# Substitutions in a minibinder for a Rhizobium MarR family regulator

The target is a MarR family winged helix-turn-helix transcriptional regulator from an unclassified Rhizobium.

Target sequence: MQLDEMRLEEHAGYLCKTMSRLMSSLLQDRLKTLGIAPAQFAVMLAIDQTGSPLQKDIVEALDQEQATVANTLARMERDGLVVRRPYEKDARVQKVSLTPRAEEIWAESLEKATEINELALSGLTSEERDSFILLMQKVIYTLRAVNGKPPQEWEERCGRSFSGCPEMIVRECADTDMETA

Starting binder: MSEEFYRRTYRLLMARAIRQLERGLRRYESGEMDEEEAVRHIRRTLRFMRRFTERYGEKIREARQ

All structures and binding effects here are model predictions, not experimental findings.

## Thr9Val, Ile18Arg and Glu32Tyr

Problem: The starting binder is the first baseline. Its Thr9, in helix 1, rests against target Thr114 and Glu115, while Ile18 and the loop residue Glu32 have no lasting target contact. What do Thr9Val, Ile18Arg and Glu32Tyr do?

Solution: Computed binding goes up, and this mutant becomes the baseline. Val9 additionally reaches target Glu118, and Arg18 stays unengaged. Tyr32 hydrogen-bonds to target Asp57 and the Leu54 backbone, and through its own backbone to Lys95. The newly anchored loop plausibly helps, though no substitution is tested alone.

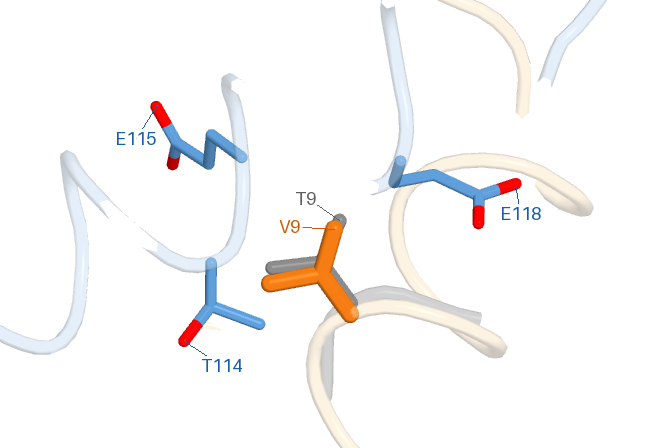
Thr9Val beside target Thr114, Glu115 and Glu118, with the old side chain gray, the new one orange and target residues blue. Each close-up shows one of several predicted models, with close polar atoms joined by dashes; the text follows the consensus of the predictions, so the two can differ.

## Arg16Tyr and Met33Leu

Problem: Binder Arg16, in helix 1, forms a salt bridge with target Asp48 and touches Leu110. Loop residue Met33 meets target Gly51. How do Arg16Tyr and Met33Leu fare?

Solution: The mutant is predicted to bind more tightly and becomes the baseline. Tyr16 hydrogen-bonds to target Asp48 and lies against both Leu45 and Leu110, while Leu33 meets Ser52. A ring with a hydroxyl may suit this partly greasy, partly polar patch better than a charge.

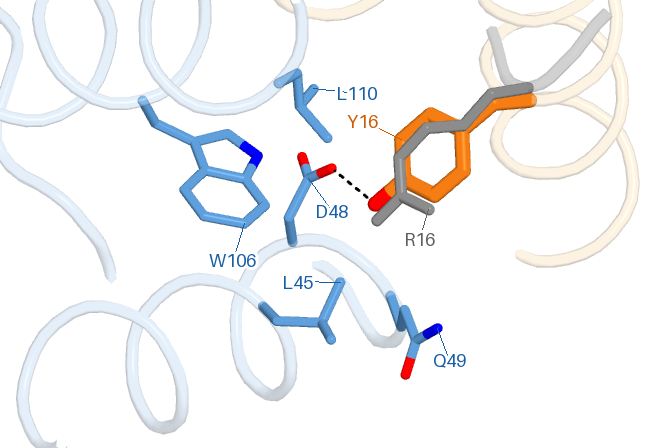
Arg16Tyr with target Leu45, Asp48, Gln49, Trp106 and Leu110.

## Gln20Asn, Glu22Arg and Arg55Ser

Problem: In binder helix 1, Gln20 grazes target Asp48 and Gln49, and Glu22 has no steady partner. Arg55, in helix 2, pairs with target Glu111. What follows from Gln20Asn, Glu22Arg and Arg55Ser?

Solution: Computed binding is about unchanged, so the baseline stays. Asn20 hydrogen-bonds to target Asp48, Arg22 finds no partner, and Ser55 only brushes Glu111. The lost salt bridge may be dispensable or offset by the new bonds.

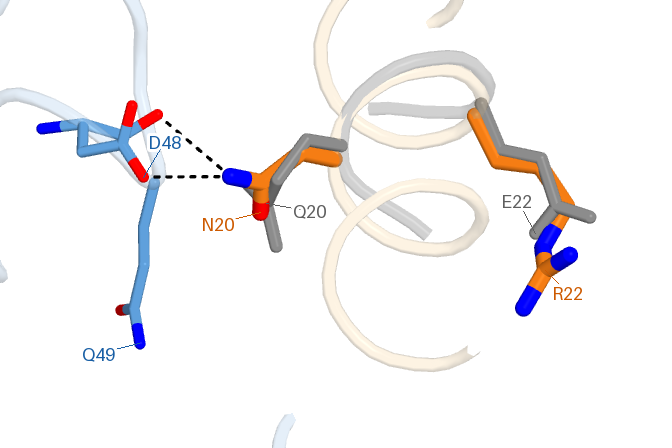
Gln20Asn and Glu22Arg with target Asp48 and Gln49.

## Phe48Tyr, Arg51Tyr and Phe52Gln

Problem: Along binder helix 2, Phe48 contacts target Glu103, Trp106 and Ala107, Arg51 touches Ala107 and pairs with Glu111, and Phe52 leans on Glu111. What about Phe48Tyr, Arg51Tyr and Phe52Gln?

Solution: A large predicted loss leaves the baseline in place. Tyr48 shifts to target Ala107 and Leu110, Tyr51 retains only Ala107, and Gln52 hydrogen-bonds to that alanine's backbone. Removing a positive charge beside an acidic helix is one likely cost.

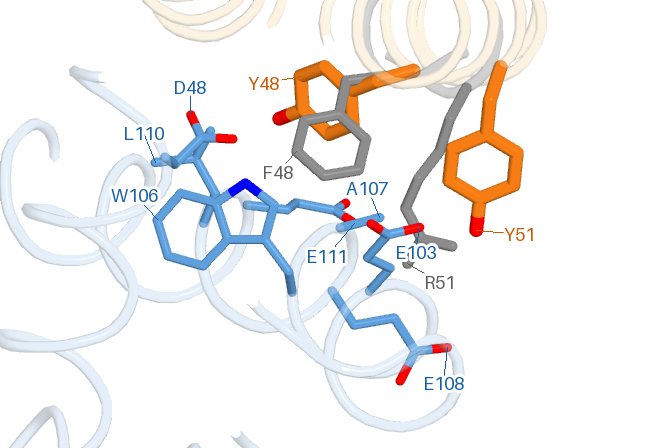
Phe48Tyr and Arg51Tyr with target Asp48, Glu103, Trp106, Ala107, Glu108, Leu110 and Glu111.

## Arg51Tyr and Tyr56Met

Problem: Binder Arg51 pairs with target Glu111. Farther along helix 2, Tyr56 lies against that glutamate and hydrogen-bonds to Glu115. How does binding respond to Arg51Tyr and Tyr56Met?

Solution: Computed binding drops sharply, and the baseline stays. Tyr51 offers target Glu111 a hydrogen bond in place of a salt bridge, and Met56 loses Glu115. Binder Lys59 now pairs with both glutamates, apparently without compensating. Arg51Tyr is shared with the previous mutant, which makes it a suspect.

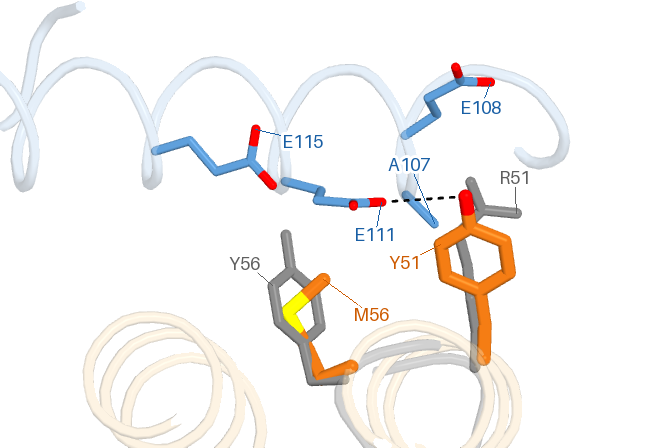
Arg51Tyr and Tyr56Met with target Ala107, Glu108, Glu111 and Glu115.

## Asp34Phe, Phe48Leu and Lys59Asp

Problem: Binder loop residue Asp34 sits near the like-charged target Glu88. In helix 2, Phe48 contacts target Glu103, Trp106 and Ala107, and Lys59 grazes Glu115. What do Asp34Phe, Phe48Leu and Lys59Asp bring?

Solution: They are predicted to impair binding and are dropped. Phe34 settles against target Tyr87, Glu88 and Lys89, but Leu48 keeps only Ala107 and Asp59 has no partner. Binder Arg44 also loses its salt bridge to target Glu103. Turning position 59 negative near an acidic surface may contribute.

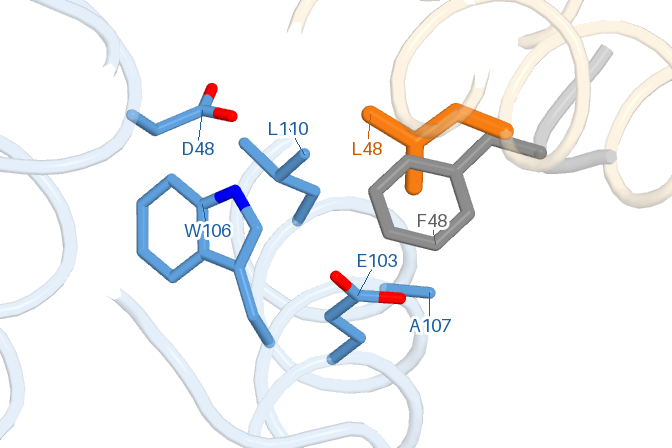
Phe48Leu with target Asp48, Glu103, Trp106, Ala107 and Leu110.

## Arg8Gln, Glu37Ser and Phe52Tyr

Problem: Binder Arg8, in helix 1, pairs with target Glu118 but also approaches Arg129. In helix 2, Glu37 pairs with target Arg85 and Lys95, and Phe52 touches Glu111. What is the effect of Arg8Gln, Glu37Ser and Phe52Tyr?

Solution: The mutant is predicted to bind far more weakly and is discarded. Gln8 merely touches target Glu118, Ser37 scarcely reaches Lys95, and Tyr52 keeps the old contact. Losing salt bridges at both ends of the interface probably outweighs any relief from repulsion.

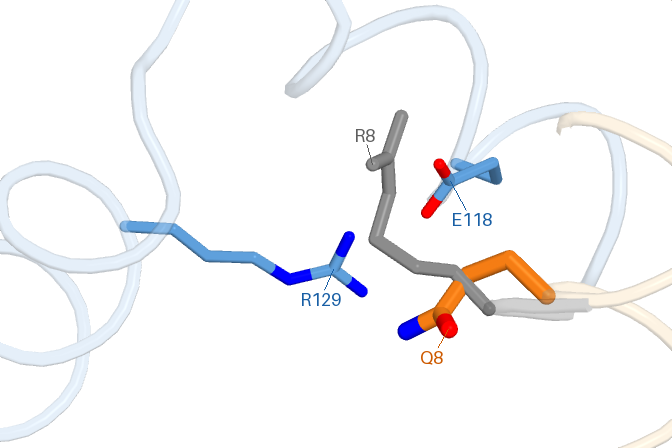
Arg8Gln with target Glu118 and Arg129.

## Arg19Lys, Arg47Glu and Arg55Pro

Problem: Binder Arg19, in helix 1, lies near target Arg157. In helix 2, Arg47 and Arg55 pair with target Glu103 and Glu111, respectively. How do Arg19Lys, Arg47Glu and Arg55Pro play out?

Solution: Computed binding falls steeply, so the baseline stays. The pose shifts, and none of the new residues holds a target contact. Since Ser55 was tolerated, helix distortion by proline and repulsion between binder Glu47 and target Glu103 are likelier causes than the missing Arg55 salt bridge.

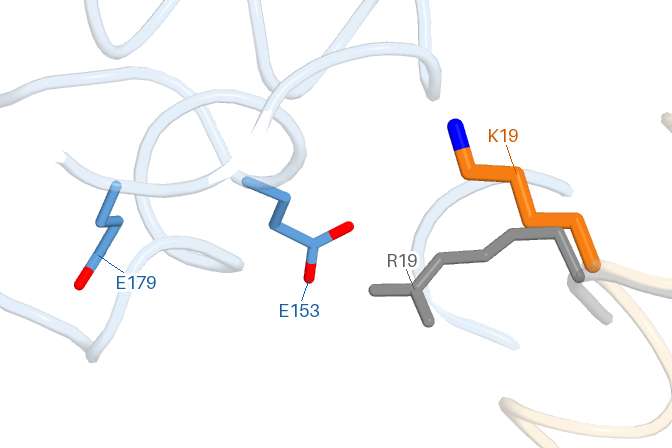
Arg19Lys with target Glu153 and Glu179.

## Arg23Thr and Phe48Asn

Problem: Binder Arg23, in helix 1, touches target Gln49 and pairs with Glu153. Phe48 contacts target Glu103, Trp106 and Ala107. What happens with Arg23Thr and Phe48Asn?

Solution: Predicted binding holds about level, and the baseline is kept. Both new residues only skim the target, while binder Asp34 gains a salt bridge to target Arg85. The contacts do not fully explain this tolerance, which argues against blaming earlier losses simply on removing Phe48.

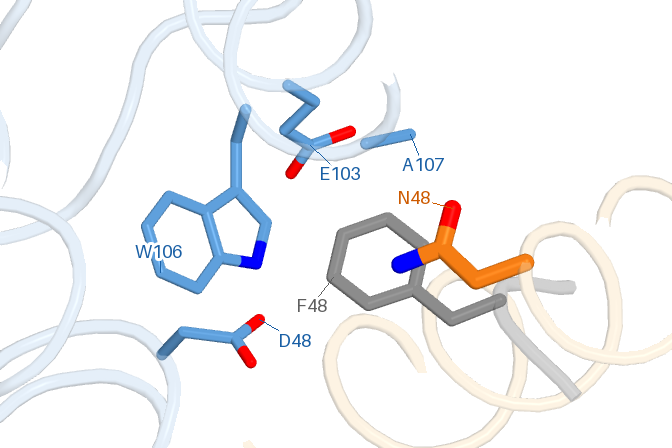
Phe48Asn with target Asp48, Glu103, Trp106 and Ala107.

## Arg8Ser, Arg44Lys and Phe52Thr

Problem: Binder Arg8 pairs with target Glu118. In helix 2, Arg44 bridges target Asp48 and Glu103, and Phe52 leans on Glu111. Where do Arg8Ser, Arg44Lys and Phe52Thr lead?

Solution: The result is a predicted loss, and none is kept. Ser8 makes just a hydrogen bond to target Glu118, Lys44 keeps its salt bridge to Asp48 but not to Glu103, and Thr52 hardly reaches Glu111. The shorter side chains probably grip these glutamates less well.

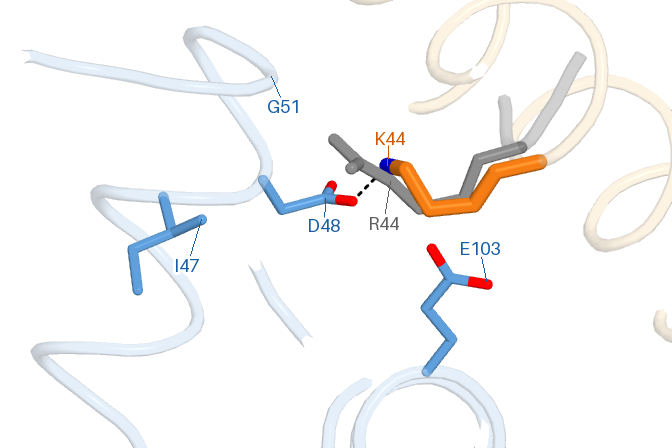
Arg44Lys with target Ile47, Asp48, Gly51 and Glu103.

## Val9Leu and Leu13Gln

Problem: In binder helix 1, Val9 sits against target Thr114, Glu115 and Glu118, and Leu13 against Leu110, Glu111 and Thr114. What comes of Val9Leu and Leu13Gln?

Solution: Computed binding goes far down, and the baseline stays. The mutant has no reliable pose, so new contacts cannot be assigned. Leu9 may crowd the interface, or polar Gln13 may spoil a nonpolar contact.

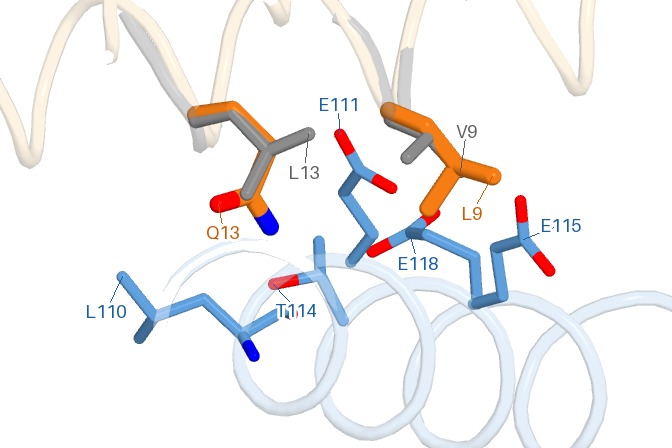
Val9Leu and Leu13Gln, laid onto the baseline's pose, with target Leu110, Glu111, Thr114, Glu115 and Glu118.

## Leu13Arg, Arg51Leu and Arg55Gln

Problem: Binder Leu13 contacts target Leu110, Glu111 and Thr114, while Arg51 and Arg55 both pair with Glu111. What do Leu13Arg, Arg51Leu and Arg55Gln do?

Solution: They are predicted to impair binding severely and are dropped. No dependable pose emerges. Likely causes are a charge forced against target Leu110 and the removal of the arginines that pair with Glu111.

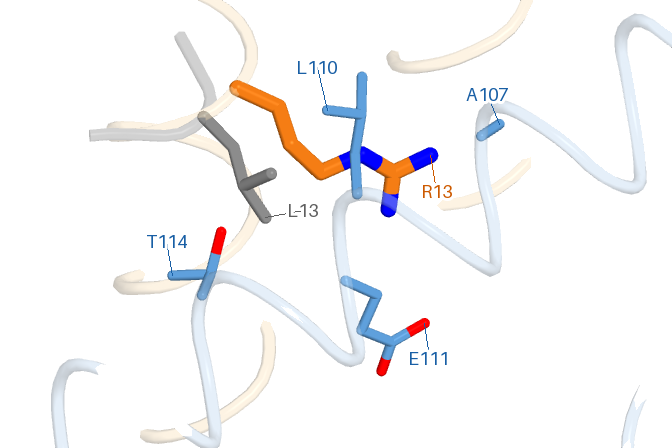
Leu13Arg with target Ala107, Leu110, Glu111 and Thr114.

## Val9Thr, Tyr16Arg and Leu33Met

Problem: Binder Val9 contacts target Thr114, Glu115 and Glu118, Tyr16 contacts Leu45, Asp48 and Leu110, and Leu33 meets Ser52. What if Val9Thr, Tyr16Arg and Leu33Met restore the starting residues?

Solution: The mutant is predicted to bind more weakly, so the baseline stays. Thr9 loses target Glu118, Arg16 regains its Asp48 salt bridge but loses Leu45, and Met33 returns to Gly51. This supports the baseline's residues as a group, probably for their fuller packing.

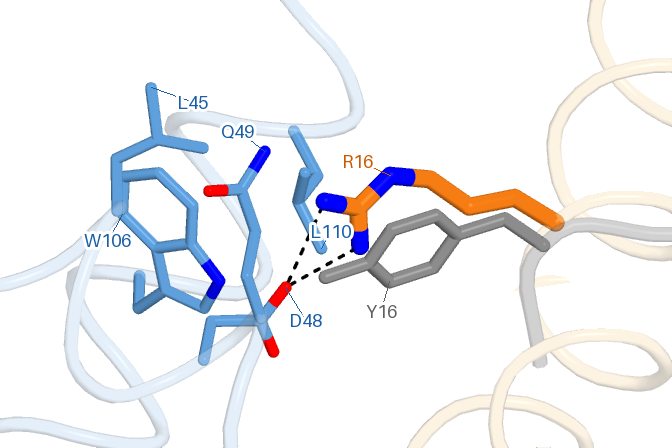
Tyr16Arg with target Leu45, Asp48, Gln49, Trp106 and Leu110.

## Leu13Glu, Tyr32Arg and Leu33Arg

Problem: Binder Leu13 contacts target Leu110, Glu111 and Thr114. In the loop, Tyr32 engages target Pro53, Leu54, Asp57 and Lys95, and Leu33 touches Ser52. How do Leu13Glu, Tyr32Arg and Leu33Arg fare?

Solution: The predicted loss is large, the pose is uncertain, and the baseline stays. Glu13 would put a negative charge beside target Glu111, and Arg32 removes the loop's aromatic anchor. Every polar replacement of Leu13 has left the binder without a clear pose, though always alongside other substitutions.

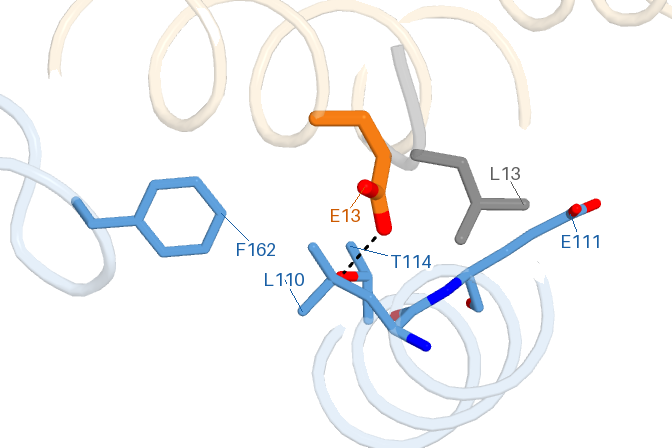
Leu13Glu with target Leu110, Glu111, Thr114 and Phe162.

## Gln20Ser, Arg23Tyr and Lys59Leu

Problem: Binder Gln20 grazes target Asp48 and Gln49, Arg23 touches Gln49 and pairs with Glu153, and Lys59 brushes Glu115. What follows from Gln20Ser, Arg23Tyr and Lys59Leu?

Solution: Computed binding goes down, and the mutant is discarded. Ser20 hydrogen-bonds to the target Asp48 backbone, Tyr23 skims Gln49, and Leu59 has no partner. The Glu153 salt bridge also vanished in the tolerated Thr23 mutant, so the contacts leave the cause unclear.

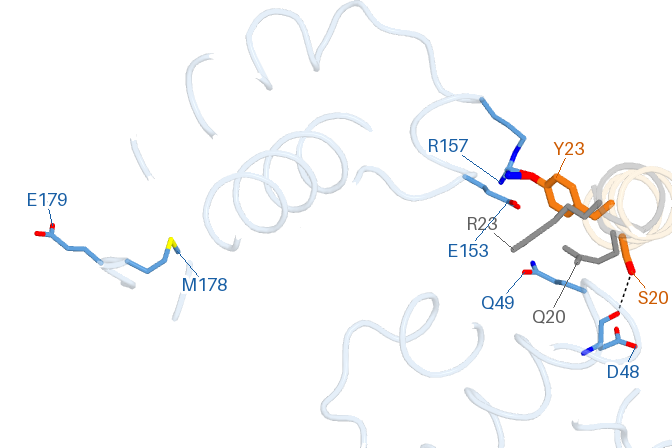
Arg23Tyr and Gln20Ser with target Asp48, Gln49, Glu153, Arg157, Met178 and Glu179.

## Val9Gly, Gln20Asn and Lys59Pro

Problem: Binder Val9 sits against target Thr114, Glu115 and Glu118, Gln20 grazes Asp48 and Gln49, and Lys59 brushes Glu115. How does binding respond to Val9Gly, Gln20Asn and Lys59Pro?

Solution: It is predicted to weaken greatly, so the baseline stays. Asn20 again hydrogen-bonds to target Asp48, but Gly9 makes only faint contact and Pro59 no steady one. Binder Met1 and Phe5 lose target Leu119. Lost packing and the poor fit of glycine and proline in helices are likely explanations.

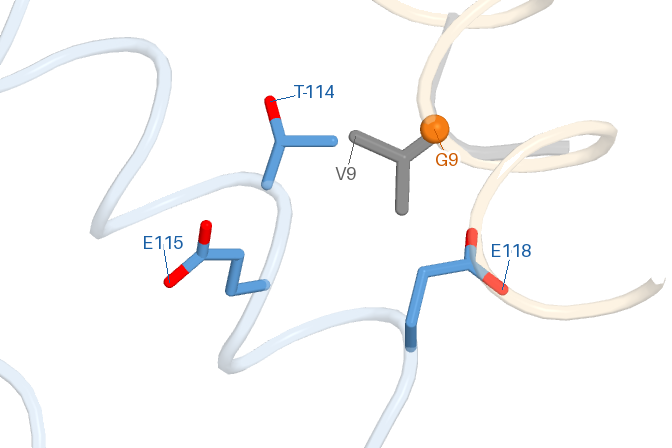
Val9Gly with target Thr114, Glu115 and Glu118.

## Gln20Asn and Phe52Trp

Problem: Binder Gln20 grazes target Asp48 and Gln49, and Phe52 leans on Glu111. What do Gln20Asn and Phe52Trp bring?

Solution: Computed binding is essentially unchanged, and the baseline stays. Asn20 hydrogen-bonds to target Asp48, while Trp52 reaches Leu110 and hydrogen-bonds to Glu111. Binder Arg27 loses its bond to the target Gln49 backbone, which may offset these additions.

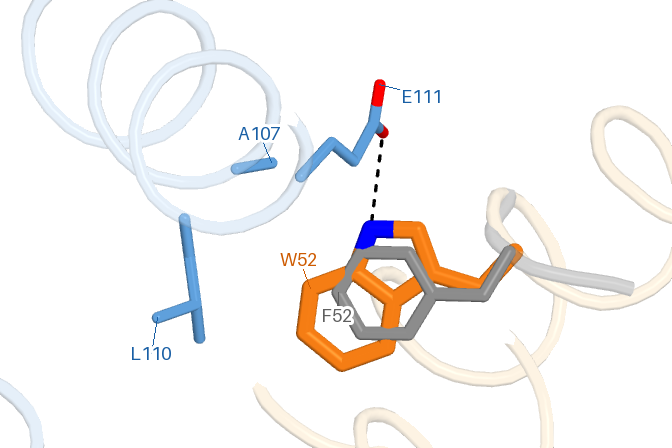
Phe52Trp with target Ala107, Leu110 and Glu111.

## What this target wants from a binder

The best design is the second mutant, carrying Thr9Val, Arg16Tyr, Ile18Arg, Glu32Tyr and Met33Leu. It has a confidently modelled interface and is predicted to bind more tightly than the starting binder.

Final binder: MSEEFYRRVYRLLMAYARRQLERGLRRYESGYLDEEEAVRHIRRTLRFMRRFTERYGEKIREARQ

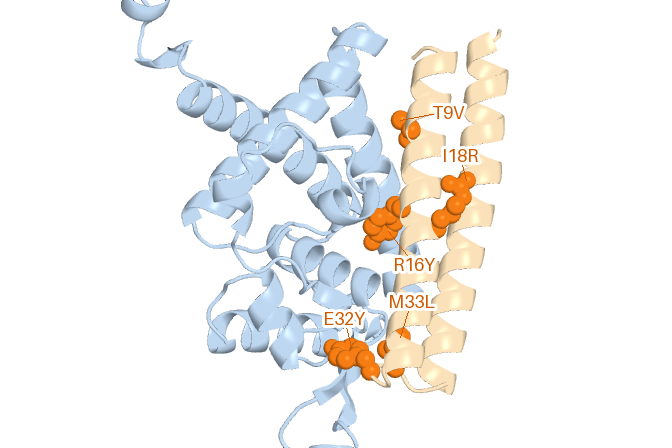
The final complex, with the target pale blue, the binder pale orange and side chains that differ from the start as orange spheres.

The predictions favor a nonpolar stripe on binder helix 1, with a compact valine at 9 and leucine at 13 against the target helix from Leu110 to Glu118. They favor tyrosines that combine packing with hydrogen bonding: binder Tyr16 at target Leu45 and Asp48, Tyr32 at Leu54 and Asp57, and Tyr56 at Glu115. Around these, they favor complementary charges, with binder Arg8, Arg44, Arg47 and Arg51 facing target acids and binder Glu37 facing target Arg85 and Lys95.

Binder positions 20, 23, 48 and 55 tolerate some smaller polar residues, and 52 accepts tryptophan, without predicted gain. Because substitutions always come in groups, each preference remains an inference. The predictions argue against polar or charged residues at 13, removing Arg51, adding acids opposite the target's glutamates, and putting glycine or proline into the binder's helices.